Client: The target is a DUF982 domain-containing protein from Rhizobiaceae: MTDEQKTSPDSAEIRLSPDEAVVLFELLSRWSEENVAPTPDAACFESTAECAVLLGLLAGLQKQLVAPFREDYAAIVKAARRRLVPSWDYADLRG

The starting design is a 68-residue minibinder: SEEKREQRIKNMEKSIERIINLIDLILSLIEKSDDEEVIEMLMSYAEELIPVLDDLIEYFEEELEEEN

Predicted starting complex, target first:
């Protein structure tokens, strides 16, 4: 009987463009890597569930993306960041 | 070209390092957790990443062999 209740009427599916996916992947990778960049400290989170969600998102992106293996990946990331800037022109989430 | 091949090899190497580090992080979090649902979720993430790592290592070795 326990194969799992399956349906959640409130589950969400989010589509990321190729640009959004590599930009988010690089952000989450940088936060997860020891000694690479500042990581949000515990004060940024109200629950460790938030950290679990971000880790799951990173794992999913790592599984799906093949662009990081390409010889031109650095250019892909740079171009993705440049294309997305017109959509968001503030230094942080609050502007 | 040879420059593109060398850069692709470097990027594969970086990706391999990232996947290993992510799996190590996940295993560390499993060791710290006493919640069965959290442990199961984290194990699921690691299980999905292991085949990705295996495939990438194989690809990386094939790229190195073409140079030899």
């Amino acid at each position: 009987m326990t194969d799992e209740q399956k349906t959640s009427p409130d589950s969400a599916e989010i589509r990321l463009s190729p640009d959004e996916a590599v930009v988010l992947f690089e952000l989450l990778s940088r936060w997860s890597e020891e000694n690479v960049a500042p990581t949000p400290d515990a004060a940024c989170f109200e629950s460790t569930a938030e950290c679990a969600v971000l880790l799951g998102l990173l794992a999913g992106l790592q599984k799906q993306l093949v662009a990081p293996f390409r010889e031109d990946y650095a250019a892909i990331v740079k171009a993705a960041r440049r294309r997305l800037v017109p959509s968001w022109d503030y230094a942080d989430l609050r502007g | 070209s040879e420059e593109k091949r060398e850069q692709r090899i470097k990027n594969m190497e970086k990706s391999i390092e990232r996947i290993i580090n992510l799996i190590d992080l996940i295993l560390s979090l499993i060791e710290k957790s006493d919640d069965e649902e959290v442990i199961e979720m984290l194990m699921s993430y690691a299980e999905e990443l292991i085949p990705v790592l295996d495939d990438l290592i194989e690809y990386f070795e094939e790229e190195l062999e073409e140079e030899n």

Where do they meet?

Consultant: The target's site is mostly helical. It includes small and nonpolar residues from A49 to A59, polar Q62, aromatic F69 and acidic E26, E33 and E71. Two binder helices lie against it. Every structure and change in binding here is a prediction, not a measurement. Each mutant is compared with the incumbent, the best design so far.

Client: Binder I19 touches target Q62, and binder L49 touches target A59 and Q62. True or false: I19N with L49F strengthens predicted binding.

Consultant: False; predicted binding gets weaker. The mutant cannot be placed reliably, so contacts offer no explanation and neither mutation can be singled out.

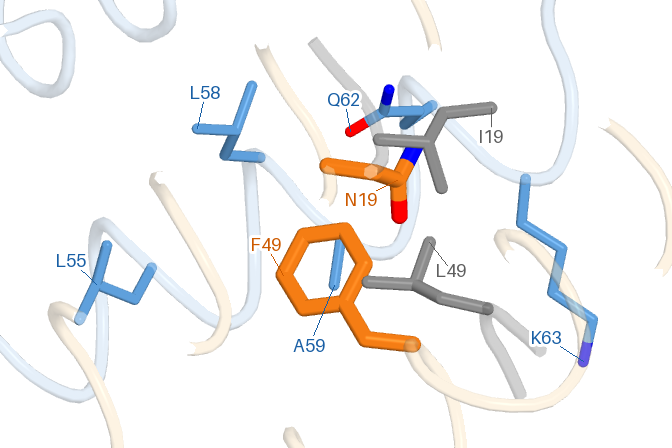
I19N and L49F near target A59 and Q62, with old side chains gray, new ones orange and target residues blue. Here and below, any dashes link polar atoms that lie close in one sampled model; the discussion ignores those that don't recur across predictions.

Client: Binder M43 has no stable partner, while Y45 lies against target L55, G56 and A59. Would swapping the incumbent for the M43E, Y45D mutant improve our hit?

Consultant: No, it's predicted to be a lateral change. Binder E43 stays unengaged and D45 keeps only target A59, suggesting that the aromatic ring is dispensable.

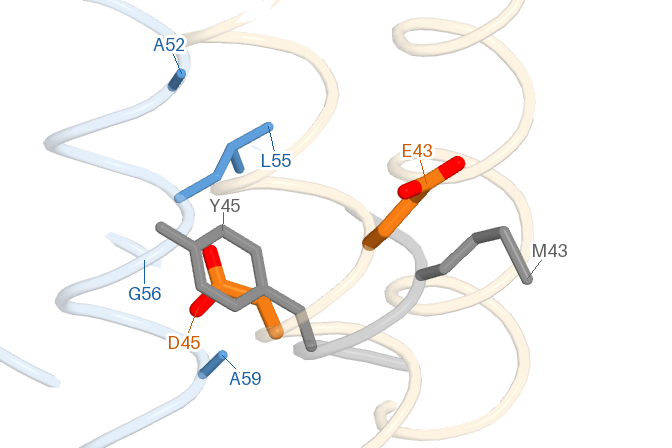
Y45D and M43E, with target L55, G56 and A59.

Client: Binder N11 touches target F69 and hydrogen-bonds to the R70 backbone. Binder I26 meets target L55, and L49 meets target A59 and Q62. Do N11F, I26V and L49V give better affinity than the incumbent has?

Consultant: No, far poorer predicted affinity, with no dependable binding arrangement. Phenylalanine cannot make asparagine's side-chain hydrogen bond, which may matter, though either shortened side chain could contribute.

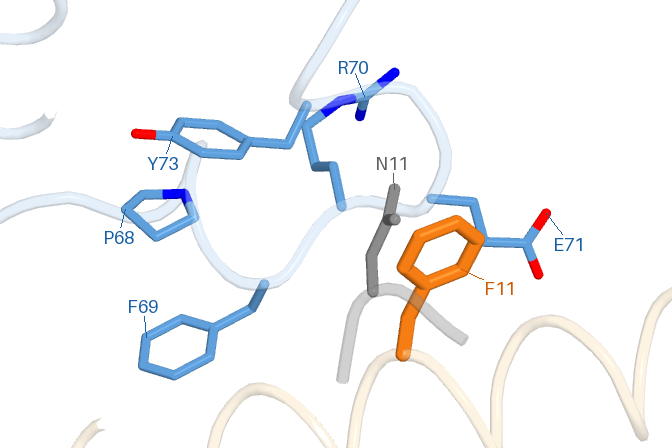
N11F beside target F69, R70 and E71.

Client: Binder Q7 and R8 contact target E71, the arginine through a salt bridge, and Y45 covers target L55, G56 and A59. True or false: Q7H, R8N and Y45I together strengthen binding.

Consultant: False; modelled binding gets much weaker, and the binder's placement is uncertain. Disturbing both neighbors of target E71 is a possible cause, but the three mutations aren't separated.

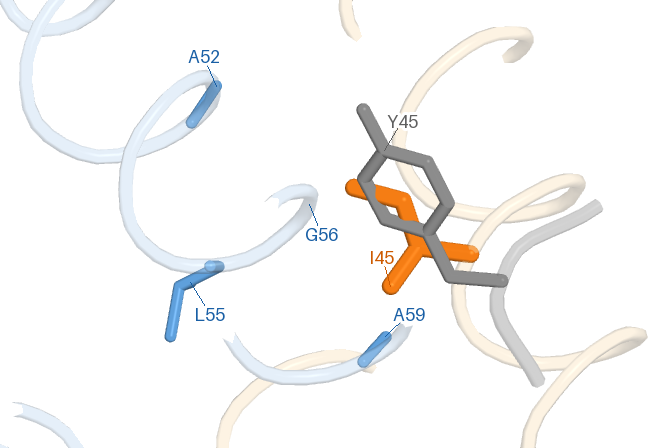
Y45I beside target L55, G56 and A59.

Client: Binder V38 makes no consistent contact. Would adopting V38I improve our hit?

Consultant: No, the prediction is a sideways move. The extra carbon only grazes target T48 and A49, probably too lightly to matter. The starting design remains the incumbent.

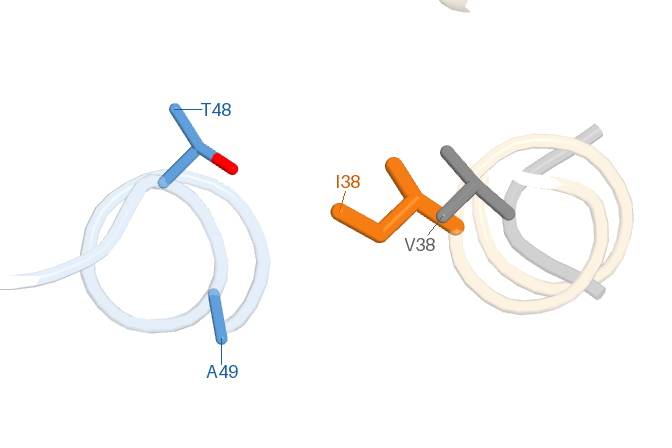
V38I near target T48 and A49.

Client: Binder L22 rests against target L58. Does L22T give better affinity?

Consultant: Yes, better predicted affinity, and this becomes the incumbent. T22 touches target Q62 and hydrogen-bonds to it, so a small hydroxyl-bearing residue seems to suit that amide. Elsewhere, binder R18 gains a backbone hydrogen bond to target Q62, binder N21 bonds to the target's S32 backbone, and binder L25 meets target L55. Binder L49 loses contact with target Q62. The smaller side chain may let the helices settle differently.

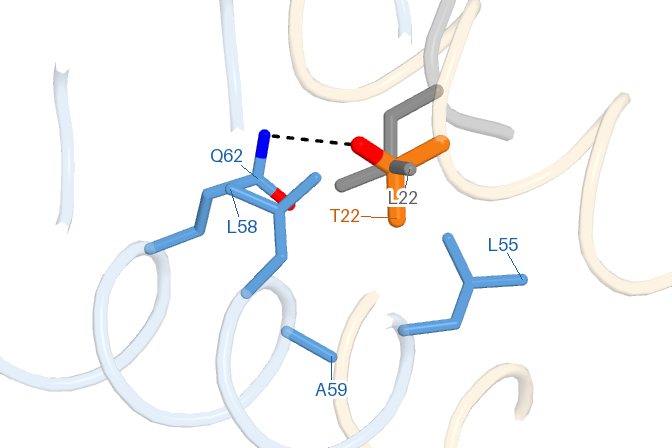
L22T among target L55, L58, A59 and Q62.

Client: Binder V38 now brushes target A52. True or false: V38I strengthens binding in this background.

Consultant: False; computed binding is essentially unchanged. I38 holds no lasting contact, and the one it loses is probably worth little.

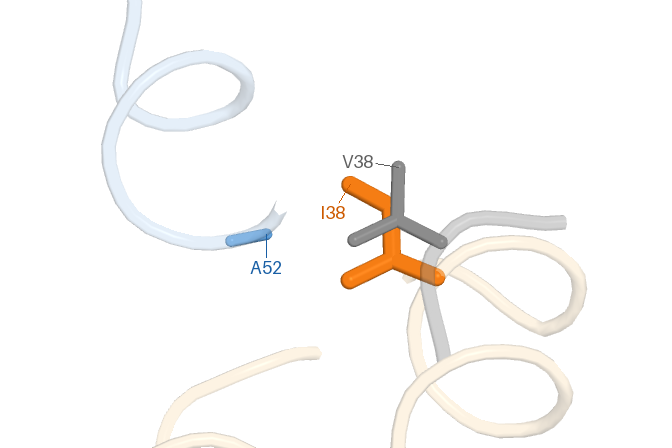
V38I with target A52.

Client: Binder Y45 now sits against target G56. Would switching to Y45F improve our hit?

Consultant: No, it's modelled as a lateral change. Phenylalanine keeps that contact, suggesting that the tyrosine hydroxyl adds little.

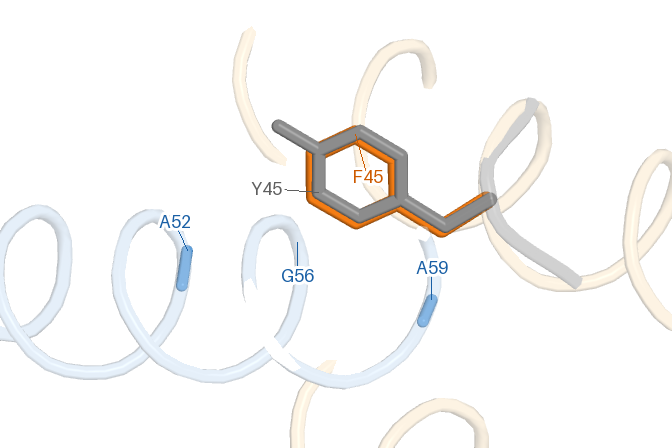
Y45F near target A52, G56 and A59.

Client: Binder E40 has no regular partner, Y45 touches target G56, and L56 touches target F69. Do E40A, Y45T and L56V give better affinity?

Consultant: Yes, better computed affinity, and all three carry forward. Binder A40 remains unengaged, T45 skims target G56 and A59, and V56 retains target F69. Binder V38 also gains contact with target A49. Smaller side chains may let the second helix seat better, but no single mutation can take the credit.

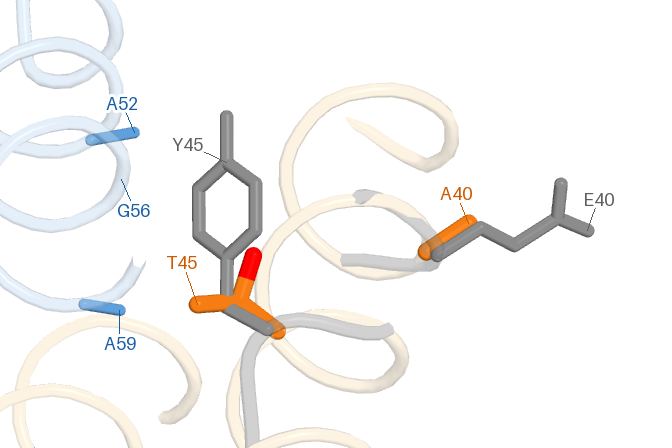
Y45T and E40A, with target A52, G56 and A59.

Client: Binder R18 forms salt bridges with target E26 and E33, touches target S29 and makes a backbone hydrogen bond to target Q62. Binder L49 meets target A59, and V56 meets target F69. True or false: R18V, L49T and V56L strengthen binding.

Consultant: False; predicted binding gets far weaker. V18 keeps only target S29, T49 grazes target A59 and Q62, and L56 retains target F69. Binder N21 also loses its hydrogen bonds to target S32. Removing the positive charge between the glutamates is a plausible cause, though the other mutations may share the blame.

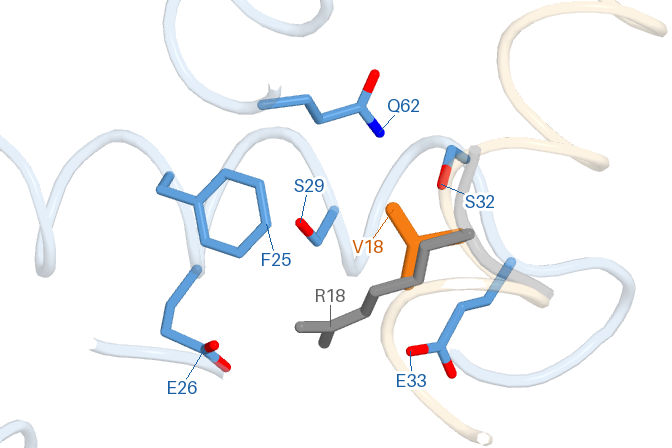
R18V among target E26, S29, S32, E33 and Q62.

Client: Binder M12 contacts target F69, and I26 contacts target L55. Would swapping the incumbent for the M12I, I26S mutant improve our hit?

Consultant: Yes, a predicted improvement, and both join the incumbent. I12 still lies against target F69, while S26 only brushes target L55. The less flexible isoleucine might fit the ring better, or serine might relieve crowding, but the contacts don't clearly explain the gain.

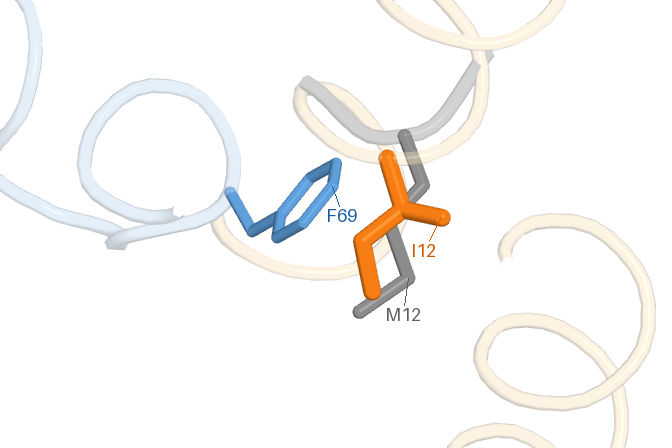
M12I beside target F69.

Client: Binder R8 touches target R70 and forms a salt bridge with E71, while binder L29 grazes target L55. Do R8Q and L29M give better affinity?

Consultant: No, about equal predicted affinity. Q8 touches target E71 without the charge pairing, and M29 reaches target C51. The effects could be small or could cancel.

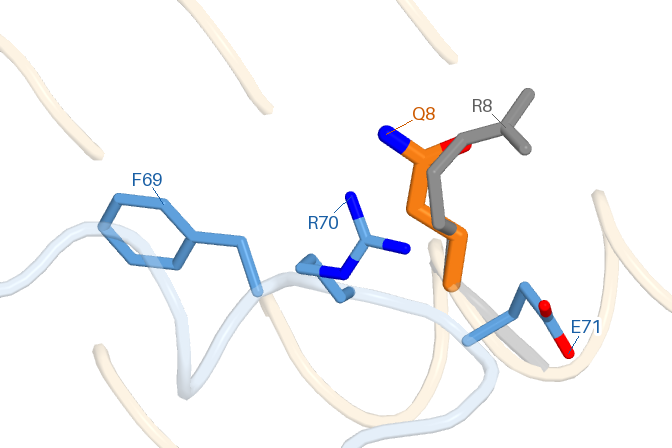
R8Q near target F69, R70 and E71.

Client: True or false: R8Q alone, replacing that same partner of target R70 and E71, strengthens binding.

Consultant: False; modelled binding is essentially unchanged. Glutamine again rests against target E71. This suggests that the salt bridge is dispensable here and that L29M has little effect in the paired mutant.

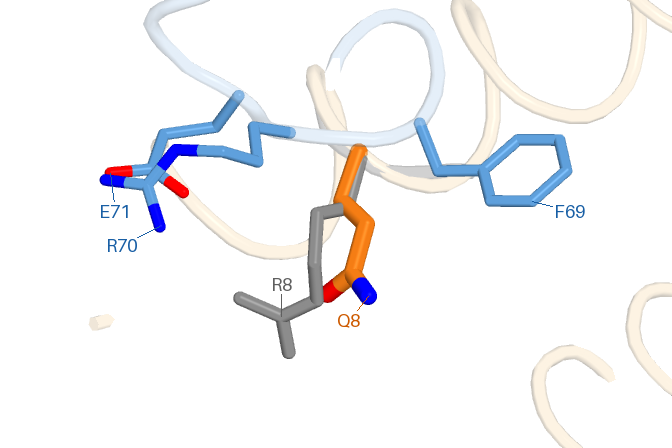
R8Q with target R70 and E71.

Client: Binder E2 has no persistent contact with the target. Would E2R improve our hit?

Consultant: No, a lateral change is expected. Arginine finds no partner either, so the charge reversal is probably too remote to matter.

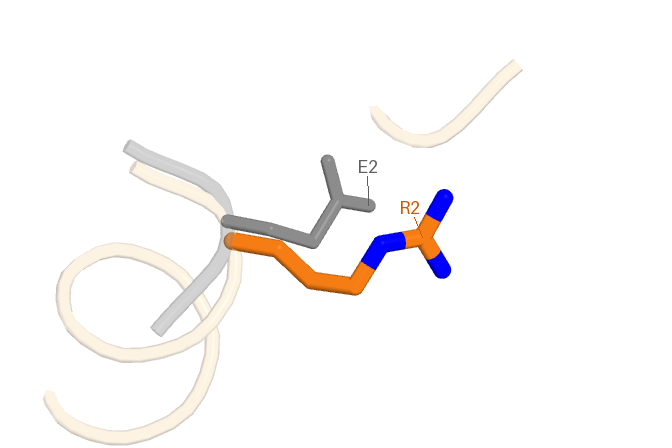
E2R, with no target residue close enough to show.

Client: Binder V38 touches target T48 and A49, binder Y59 touches target F69, and binder E62 is unengaged. Do V38I, Y59M and E62K give better affinity?

Consultant: No, about equal computed affinity. I38 and M59 keep the same partners, and K62 finds none. Both contacts appear to tolerate another hydrophobic side chain.

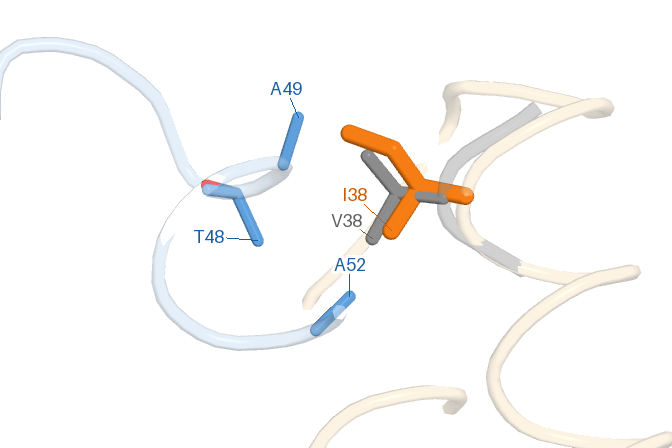
V38I near target T48, A49 and A52.

Client: Binder R8 still engages target R70 and E71, while binder M43 lacks a stable contact. True or false: R8Q with M43E strengthens binding.

Consultant: False; predicted binding hardly moves. Q8 touches target E71 and binder E43 stays free, consistent with the earlier mutants carrying either mutation.

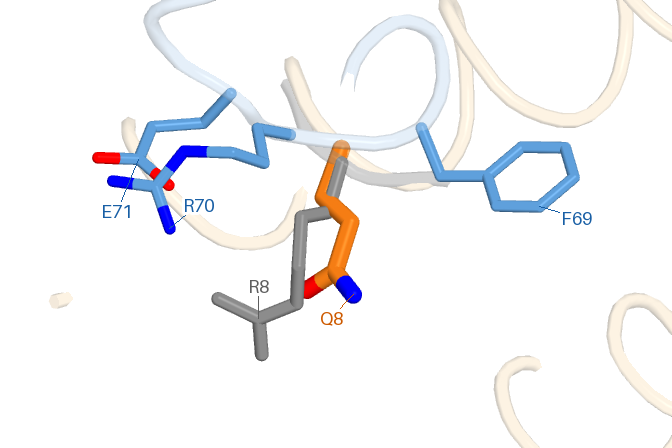
R8Q beside target F69, R70 and E71.

Client: Binder K4 touches target E71, and V56 touches target F69. Binder R18 pairs with target E26 and E33 and also contacts S29 and Q62. Would adopting K4E, R18N and V56L improve our hit?

Consultant: No, a predicted setback. E4 puts a negative charge beside target E71, N18 keeps only the backbone hydrogen bond to target Q62, and L56 retains target F69. Repulsion and lost salt bridges are likely causes. However, both mutants that replace R18 also carry V56L, so the arginine's contribution isn't isolated.

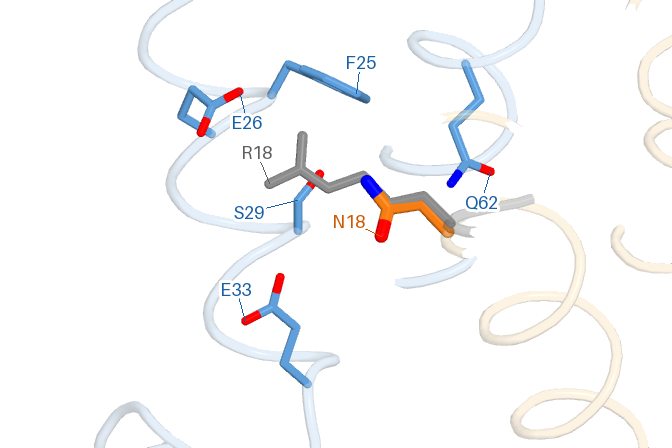
R18N among target E26, S29, E33 and Q62.

Client: With binder K4 resting against target E71, does K4N give better affinity than the incumbent has?

Consultant: No, about equal modelled affinity. Asparagine preserves the contact, so a positive charge seems unnecessary there.

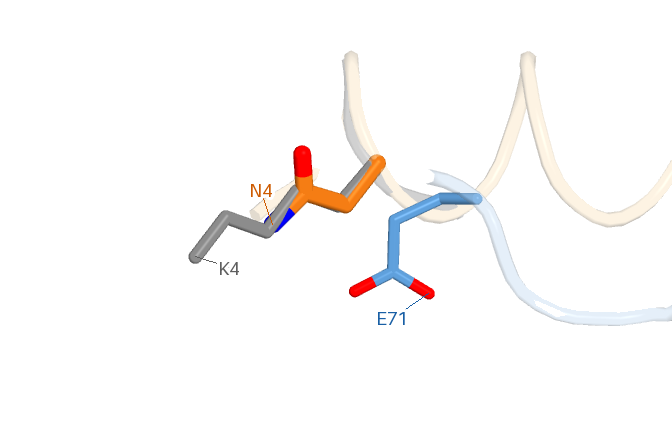
K4N beside target E71.

Client: Which design is best overall?

Consultant: The incumbent carrying M12I, L22T, I26S, E40A, Y45T and L56V. It is predicted to bind far better than the start, with a confidently modelled interface.

Its sequence is: SEEKREQRIKNIEKSIERIINTIDLSLSLIEKSDDEEVIAMLMSTAEELIPVLDDVIEYFEEELEEEN

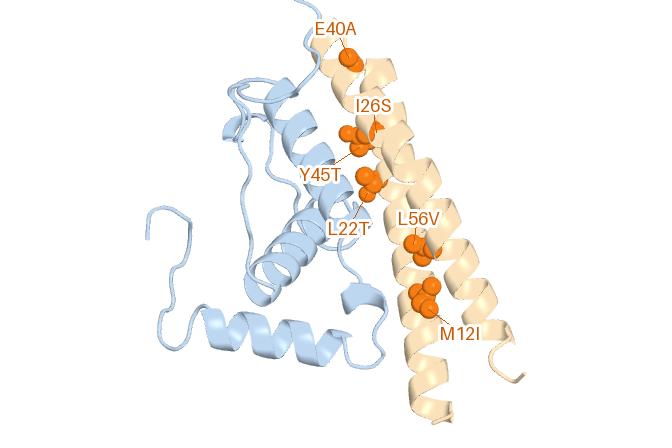
The final complex, with the target pale blue, the binder pale orange and side chains that differ from the start as orange spheres.

Client: What does this target want from a binder?

Consultant: The predictions favor a polar center on the first helix. Threonine at binder position 22 hydrogen-bonds to target Q62, and it is the only gain traced to a single mutation. Arginine at 18 pairs with target E26 and E33, while asparagines at 11 and 21 bond to the target backbone at R70 and S32.

Around that center, they favor nonpolar packing. Binder I12, V56 and Y59 gather around target F69, binder L25 covers target L55, and binder V38, M41, L42 and L49 follow the target helix bearing A49, A52 and A59. Small residues suit binder positions 26 and 45, though both arrive with other mutations. Near target E71, a neutral amide at binder position 4 or 8 does about as well as a positive charge.

The warnings all come from combined mutations, so they are tentative. The predictions argue against removing the charge at binder position 18, putting an acid at 4, replacing N11 with a bulky ring, or giving up the aliphatic I19 and L49.